Interviewer: How does a minibinder grip a site where greasy side chains lie among acidic ones and exposed backbone? The target is a DUF1902 domain-containing protein from Hyphomicrobiales.

Target sequence: MIRHAVIRCAWDNDAGVWFVQETDIPGLMTEAPTLDALRRKLPIMIRDLDAFASGTEVELDLIAHAHERIRFEAA

Starting binder: NLIEEYKELLKKVENLEKEVKKEAKKANPENREKLESIAETLAATKGGGKKILRRAESGKMSKKEVEEMLEKFIKDLGEGYELIKKKMEEVLAN

The predicted pose of the binder on its target:
């Protein structure tokens, strides 16, 4: 059985980390300085949250977005 | 109010983390490894959860945006708390 889970991550400029903003997996909240570090945490955390039945294959859709506002000053 | 409800839930996660660490110290080697992983997962969830609280209290989001975010995360964190609490209890029963 293959399950799909969506994990939406956002960038926090003030803290300098990516964090889980929205997901289908209850209790999956975490942060990391890079998306690679965040991604590496996910399988262990999902297993520990016992979110899926034994023998389930889970396909993770990791969606990352960053919002930036840029103001240009007239010099 | 939703901010106080969310803070209380984060405290429950923190307390569960402390309980899991205490049980890990008493556990046989196999269970200790599982409980230590669960404790690390709870610590990570606590960190991420505090990030959401900082966003809610930042003043950078509208009242409606904060309420929608917290309603979702209160539900999600509460469900996650119960799942991992059950996992800890299953480990301790073996």
């Amino acid at each position: 059985m293959i399950r799909h889970a969506v994990i939406r991550c956002a960038w926090d400029n003030d803290a300098g980390v990516w964090f889980v903003q929205e997901t289908d997996i209850p209790g999956l909240m975490t942060e990391a300085p890079t998306l690679d570090a965040l991604r590496r945490k996910l399988p262990i955390m999902i297993r520990d949250l016992d979110a899926f039945a034994s023998g389930t294959e889970v396909e993770l859709d990791l969606i990352a977005h960053a919002h930036e506002r840029i103001r240009f000053e007239a010099a | 109010n939703l901010i106080e409800e969310y803070k209380e839930l984060l405290k429950k996660v923190e307390n569960l983390e402390k309980e899991v660490k205490k049980e890990a110290k008493k556990a046989n080697p196999e269970n200790r490894e599982k409980l230590e992983s669960i404790a690390e997962t709870l610590a990570a969830t606590k960190g991420g959860g505090k990030k959401i609280l900082r966003r809610a209290e930042s003043g950078k989001m509208s009242k409606k945006e904060v309420e929608e975010m917290l309603e979702k995360f209160i539900k999600d964190l509460g469900e996650g708390y119960e799942l991992i609490k059950k996992k800890m209890e299953e480990v301790l029963a073996n």

Designer: It has to cover the greasy parts without leaving buried polar groups unpaired. All structures and binding changes here are computed predictions, not measurements.

Interviewer: What does the first step, L83R in the binder's third helix, do?

Designer: L83 only grazes target L49 and D50. With arginine, the design is predicted to bind far better and becomes the running best. R83 lies against target P26 and L49 and hydrogen-bonds to the backbone of L49 and D50, which probably outweighs backbone bonds lost at target G27 and M29.

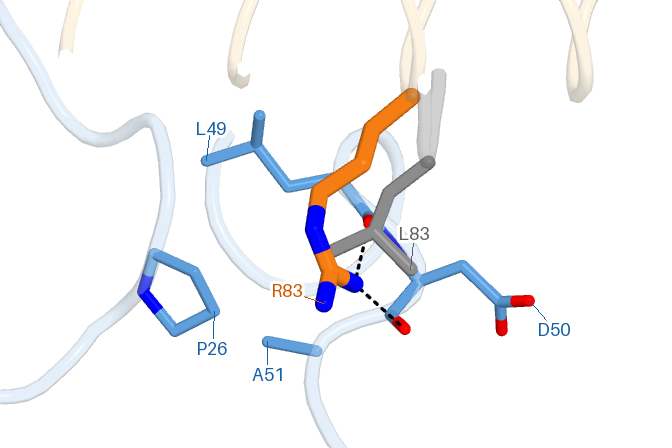
L83R near target P26, L49, D50 and A51, with the old side chain gray, the new orange and target residues blue. In every panel, a dashed line is a polar contact in that particular model; the text follows the consensus of the predictions, so the two can differ.

Interviewer: And S37A, in the second helix?

Designer: S37 hydrogen-bonds to target R47 and D48. Predicted affinity is far lower with alanine, so serine stays. The variant cannot be placed reliably, but the missing hydroxyl is the likely cause.

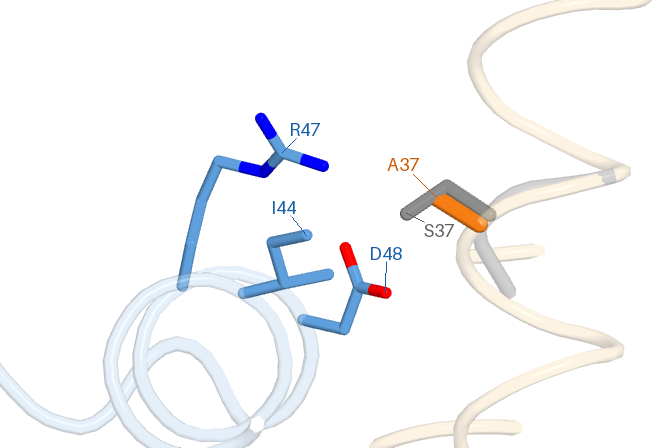
S37A, overlaid on the earlier design's pose, near target I44, R47 and D48.

Interviewer: What about R54K, along the same helix?

Designer: R54 just brushes target E31. Lysine underperforms badly in silico and is dropped. It holds no steady target contact, and binder E79 leaves target P26, but the contacts hardly explain so large a loss.

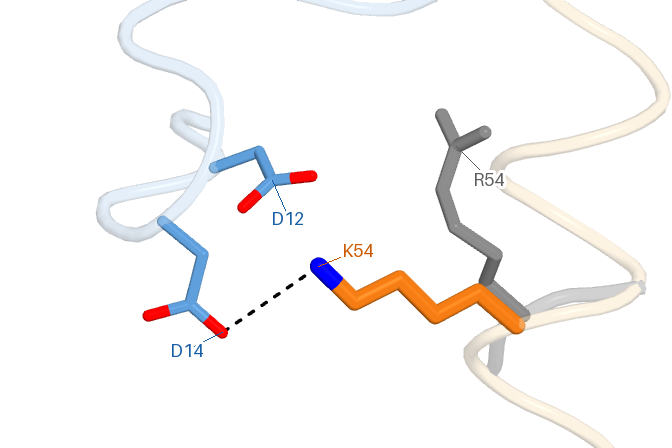
R54K, with the old binder overlaid on the new pose, near target D12 and D14.

Interviewer: How does F73Y fare in the third helix?

Designer: F73 rests against target Q21 and M29. Tyrosine is predicted to weaken binding greatly. It keeps M29 and hydrogen-bonds to the Q21 backbone, but binder R83 loses its backbone bonds. Accommodating the hydroxyl may shift the helix.

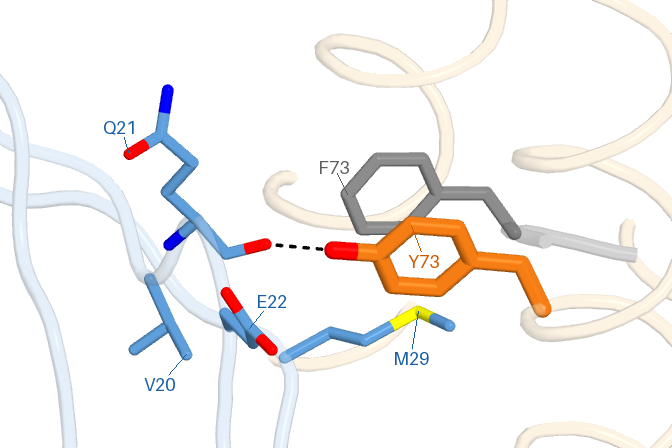
F73Y near target V20, Q21, E22 and M29.

Interviewer: Suppose F73V comes with G49S?

Designer: Binder G49, in the second helix, skims the same target M29 that F73 covers. The pair is predicted to bind far worse. S49 still skims M29, while V73 keeps M29 and loses target Q21. Valine may fit poorly, but the blame cannot be apportioned.

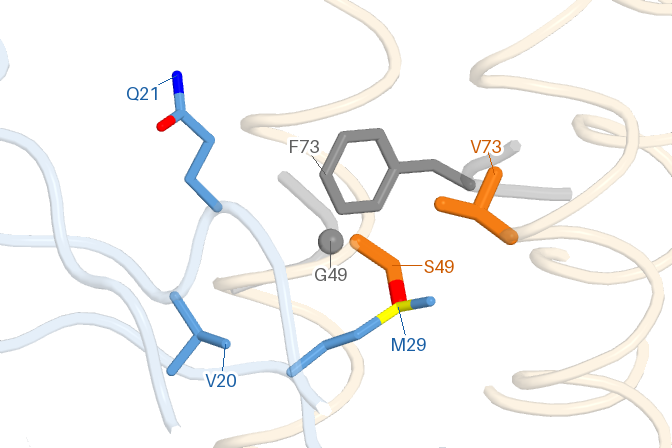
F73V and G49S near target V20, Q21 and M29.

Interviewer: And F73I alone?

Designer: This again replaces the ring lying on target Q21 and M29. Predicted affinity decreases, so F73 stays. Isoleucine retains only M29, and its branching close to the backbone may suit this spot poorly.

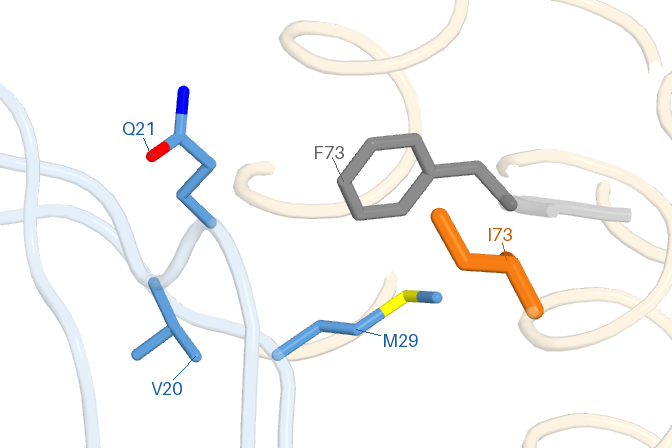
F73I near target V20, Q21 and M29.

Interviewer: What happens with Y6N, in the first helix?

Designer: Y6 scarcely reaches target M29. Predicted affinity is much lower with asparagine, which is set aside. N6 has no stable target contact. Perhaps the tyrosine supports the binder's own fold, since the interface offers no clear explanation.

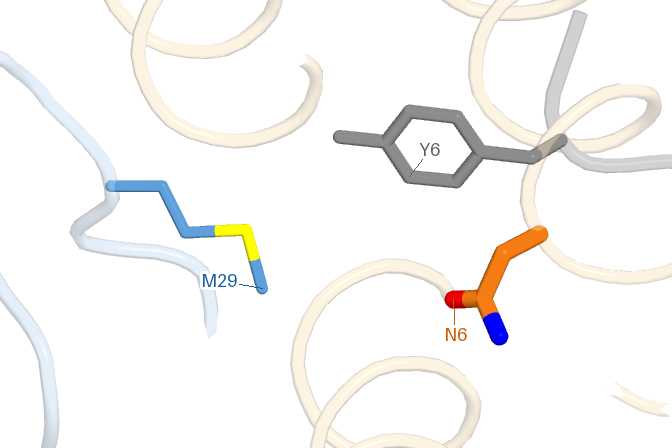
Y6N near target M29.

Interviewer: What of K72Y, in the third helix?

Designer: K72 hydrogen-bonds to the backbone of target Q21. The variant is predicted to bind much worse, so lysine remains. Y72 bonds to the target T23 backbone instead, while binder I52 and R55 come off target F19. That suggests an unfavorable shift, despite new bonds from binder T45.

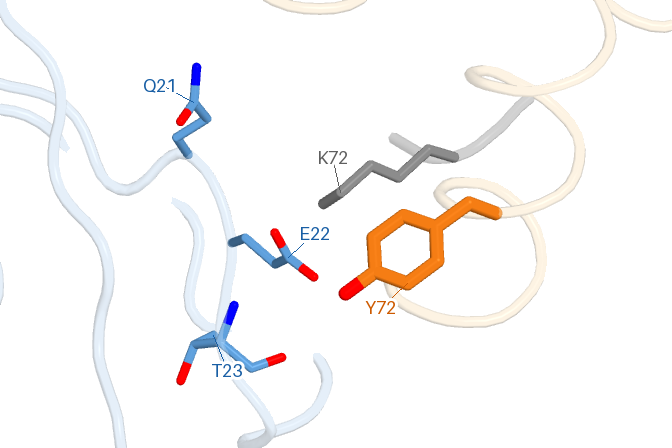
K72Y near target Q21, E22 and T23.

Interviewer: And I84L, farther along that helix?

Designer: I84 sits against target L49. Leucine outperforms it in silico and joins R83 in the running best. L84 reaches both target D48 and L49, although binder K87 stops leaning on D48. Moving the branch outward probably gives a closer fit at the same size.

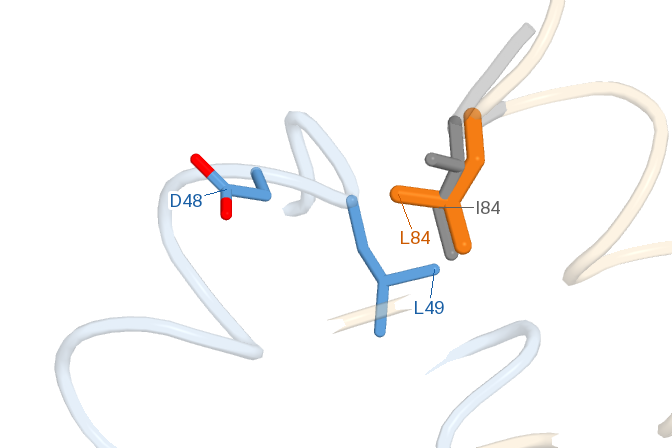
I84L near target D48 and L49.

Interviewer: What does G80F do, one turn away?

Designer: G80 lightly touches target G27 and L49. Predicted affinity decreases sharply, and glycine is kept. No trustworthy bound structure emerges, so I can only infer that a ring has no room where the helix passes the target.

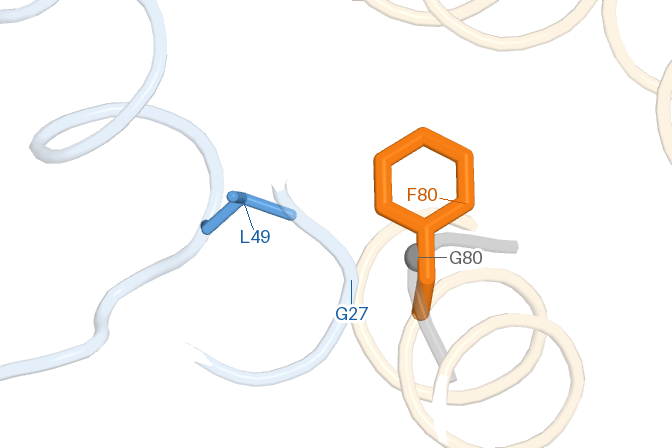
G80F near target G27 and L49.

Interviewer: How about K51V in the second helix with D76Q in the third?

Designer: K51 contacts target D12, A15, V17 and F19, forming a salt bridge with D12, and D76 lies against target M29. Together the substitutions are predicted to strengthen binding, and both enter the running best. V51 meets target D12, F19 and E31. Q76 rests on target G27 and M29 and hydrogen-bonds to the backbone of I25, G27 and L28. An amide can donate bonds that aspartate cannot, which may offset the lost salt bridge, but neither substitution is seen alone.

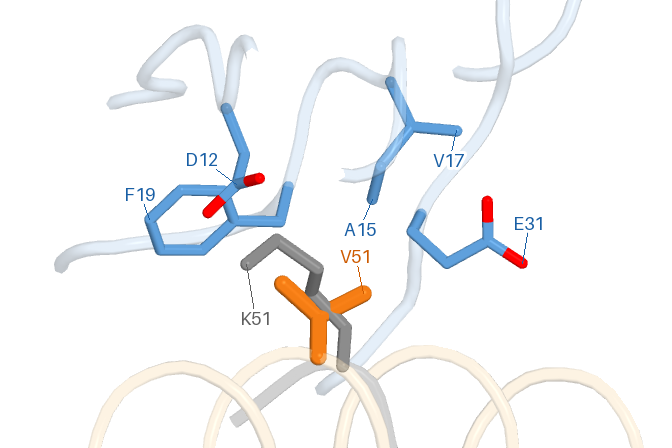
K51V near target D12, A15, V17, F19 and E31.

Interviewer: And I38M together with F73L?

Designer: I38, in the second helix, grazes target D48, while F73 covers target Q21 and M29. Predicted affinity is about the same, so neither is adopted. M38 remains peripheral, and L73 keeps only M29. Packing against Q21 thus looks dispensable, and shape may be what separates leucine from isoleucine, though the other substitutions cloud that comparison.

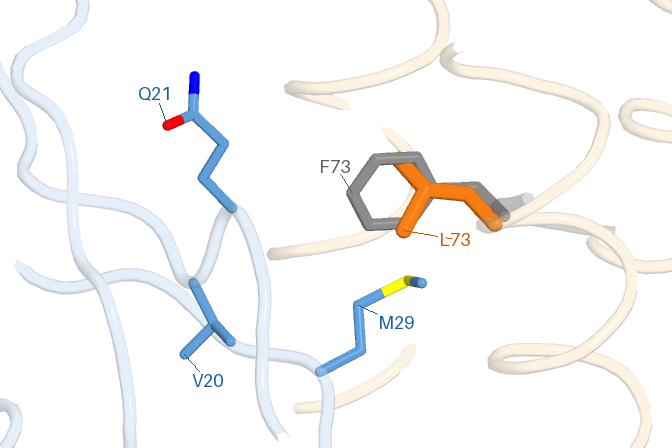
F73L near target V20, Q21 and M29.

Interviewer: What comes of L77F, in the third helix?

Designer: L77 also presses against target M29. The variant performs comparably in silico, and leucine stays. F77 makes the same contact, so either hydrophobic side chain seems adequate.

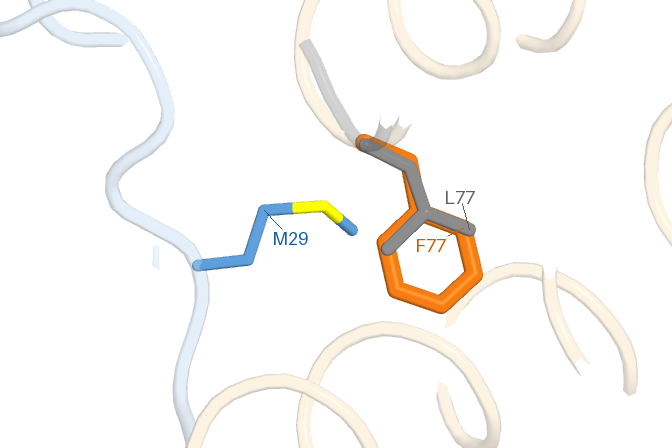
L77F near target M29.

Interviewer: What about a step pairing A44S and T45S, in the second helix?

Designer: A44 touches target M45 and bonds through its backbone to target T30, while T45 brushes target M29 and M45. The pair is predicted to bind about as well and is not kept. The serines preserve the methionine contacts, which may be enough without the T30 bond.

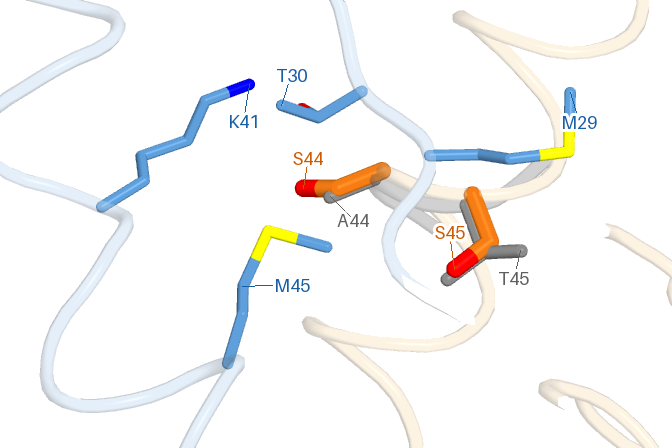
A44S and T45S near target M29, T30, K41 and M45.

Interviewer: And A44S by itself?

Designer: Compared with alanine on target T30 and M45, predicted affinity is essentially unchanged. Serine again keeps M45 without the T30 bond, suggesting that bond contributes little.

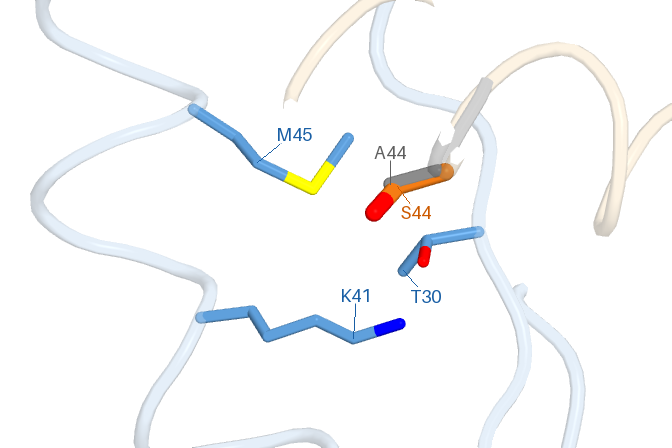
A44S near target T30, K41 and M45.

Interviewer: How does A44Q compare?

Designer: It replaces the same alanine against target T30 and M45, and is predicted to bind similarly, so A44 stays. Q44 hydrogen-bonds to target T30 and K41 and lies along K41 and M45. The bonds may merely repay the cost of immobilizing a flexible side chain and stripping its water.

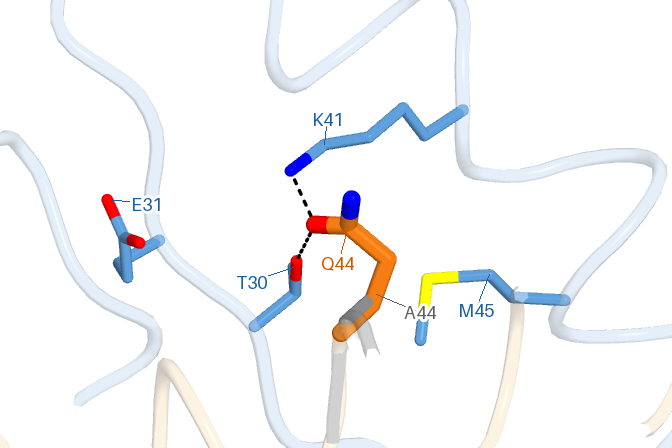
A44Q near target T30, E31, K41 and M45.

Interviewer: What does K60R do, in the binder's loop?

Designer: K60 forms a salt bridge with target D14. Predicted affinity holds level, leaving the running best as it is. Arginine forms the same bridge, so either positive group appears to serve.

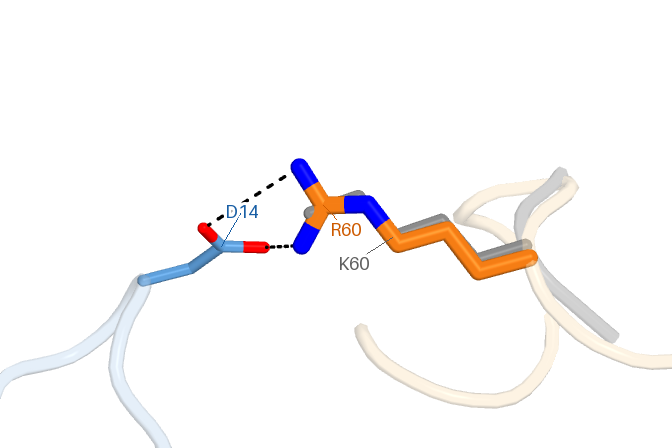
K60R near target D14.

Interviewer: Which design is best overall?

Designer: The one carrying K51V, D76Q, L83R and I84L. It is predicted to bind far better than the start, with a confidently modelled interface.

Its sequence: NLIEEYKELLKKVENLEKEVKKEAKKANPENREKLESIAETLAATKGGGKVILRRAESGKMSKKEVEEMLEKFIKQLGEGYERLKKKMEEVLAN

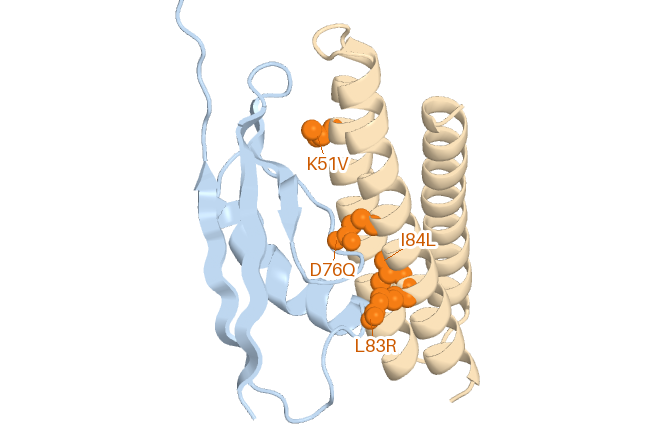
The whole final complex, with the target pale blue, the binder pale orange and side chains that differ from the start as orange spheres.

Interviewer: So what does this target want from a binder?

Designer: The predictions favor side chains that donate hydrogen bonds to the target's loop backbone: arginine at binder position 83 and glutamine at 76, the latter assessed only alongside V51. They also favor a small hydroxyl at 37, facing target R47 and D48, with binder T41 bonding to D48 nearby.

Around those bonds they favor fitted hydrophobic packing: leucine at 84 against target D48 and L49, and phenylalanine or leucine at 77, and probably at 73, over target M29. Binder V51, I52 and R55 cover target F19, while binder R55, K60, K72 and K87 pair with the target's acids. Position 44 accepts alanine, serine or glutamine.

They argue against a bulky ring at binder position 80, tyrosine at 72 or 73, and isoleucine or possibly valine at 73. They also favor keeping binder Y6 and R54, since a residue with little target contact can still be costly to replace.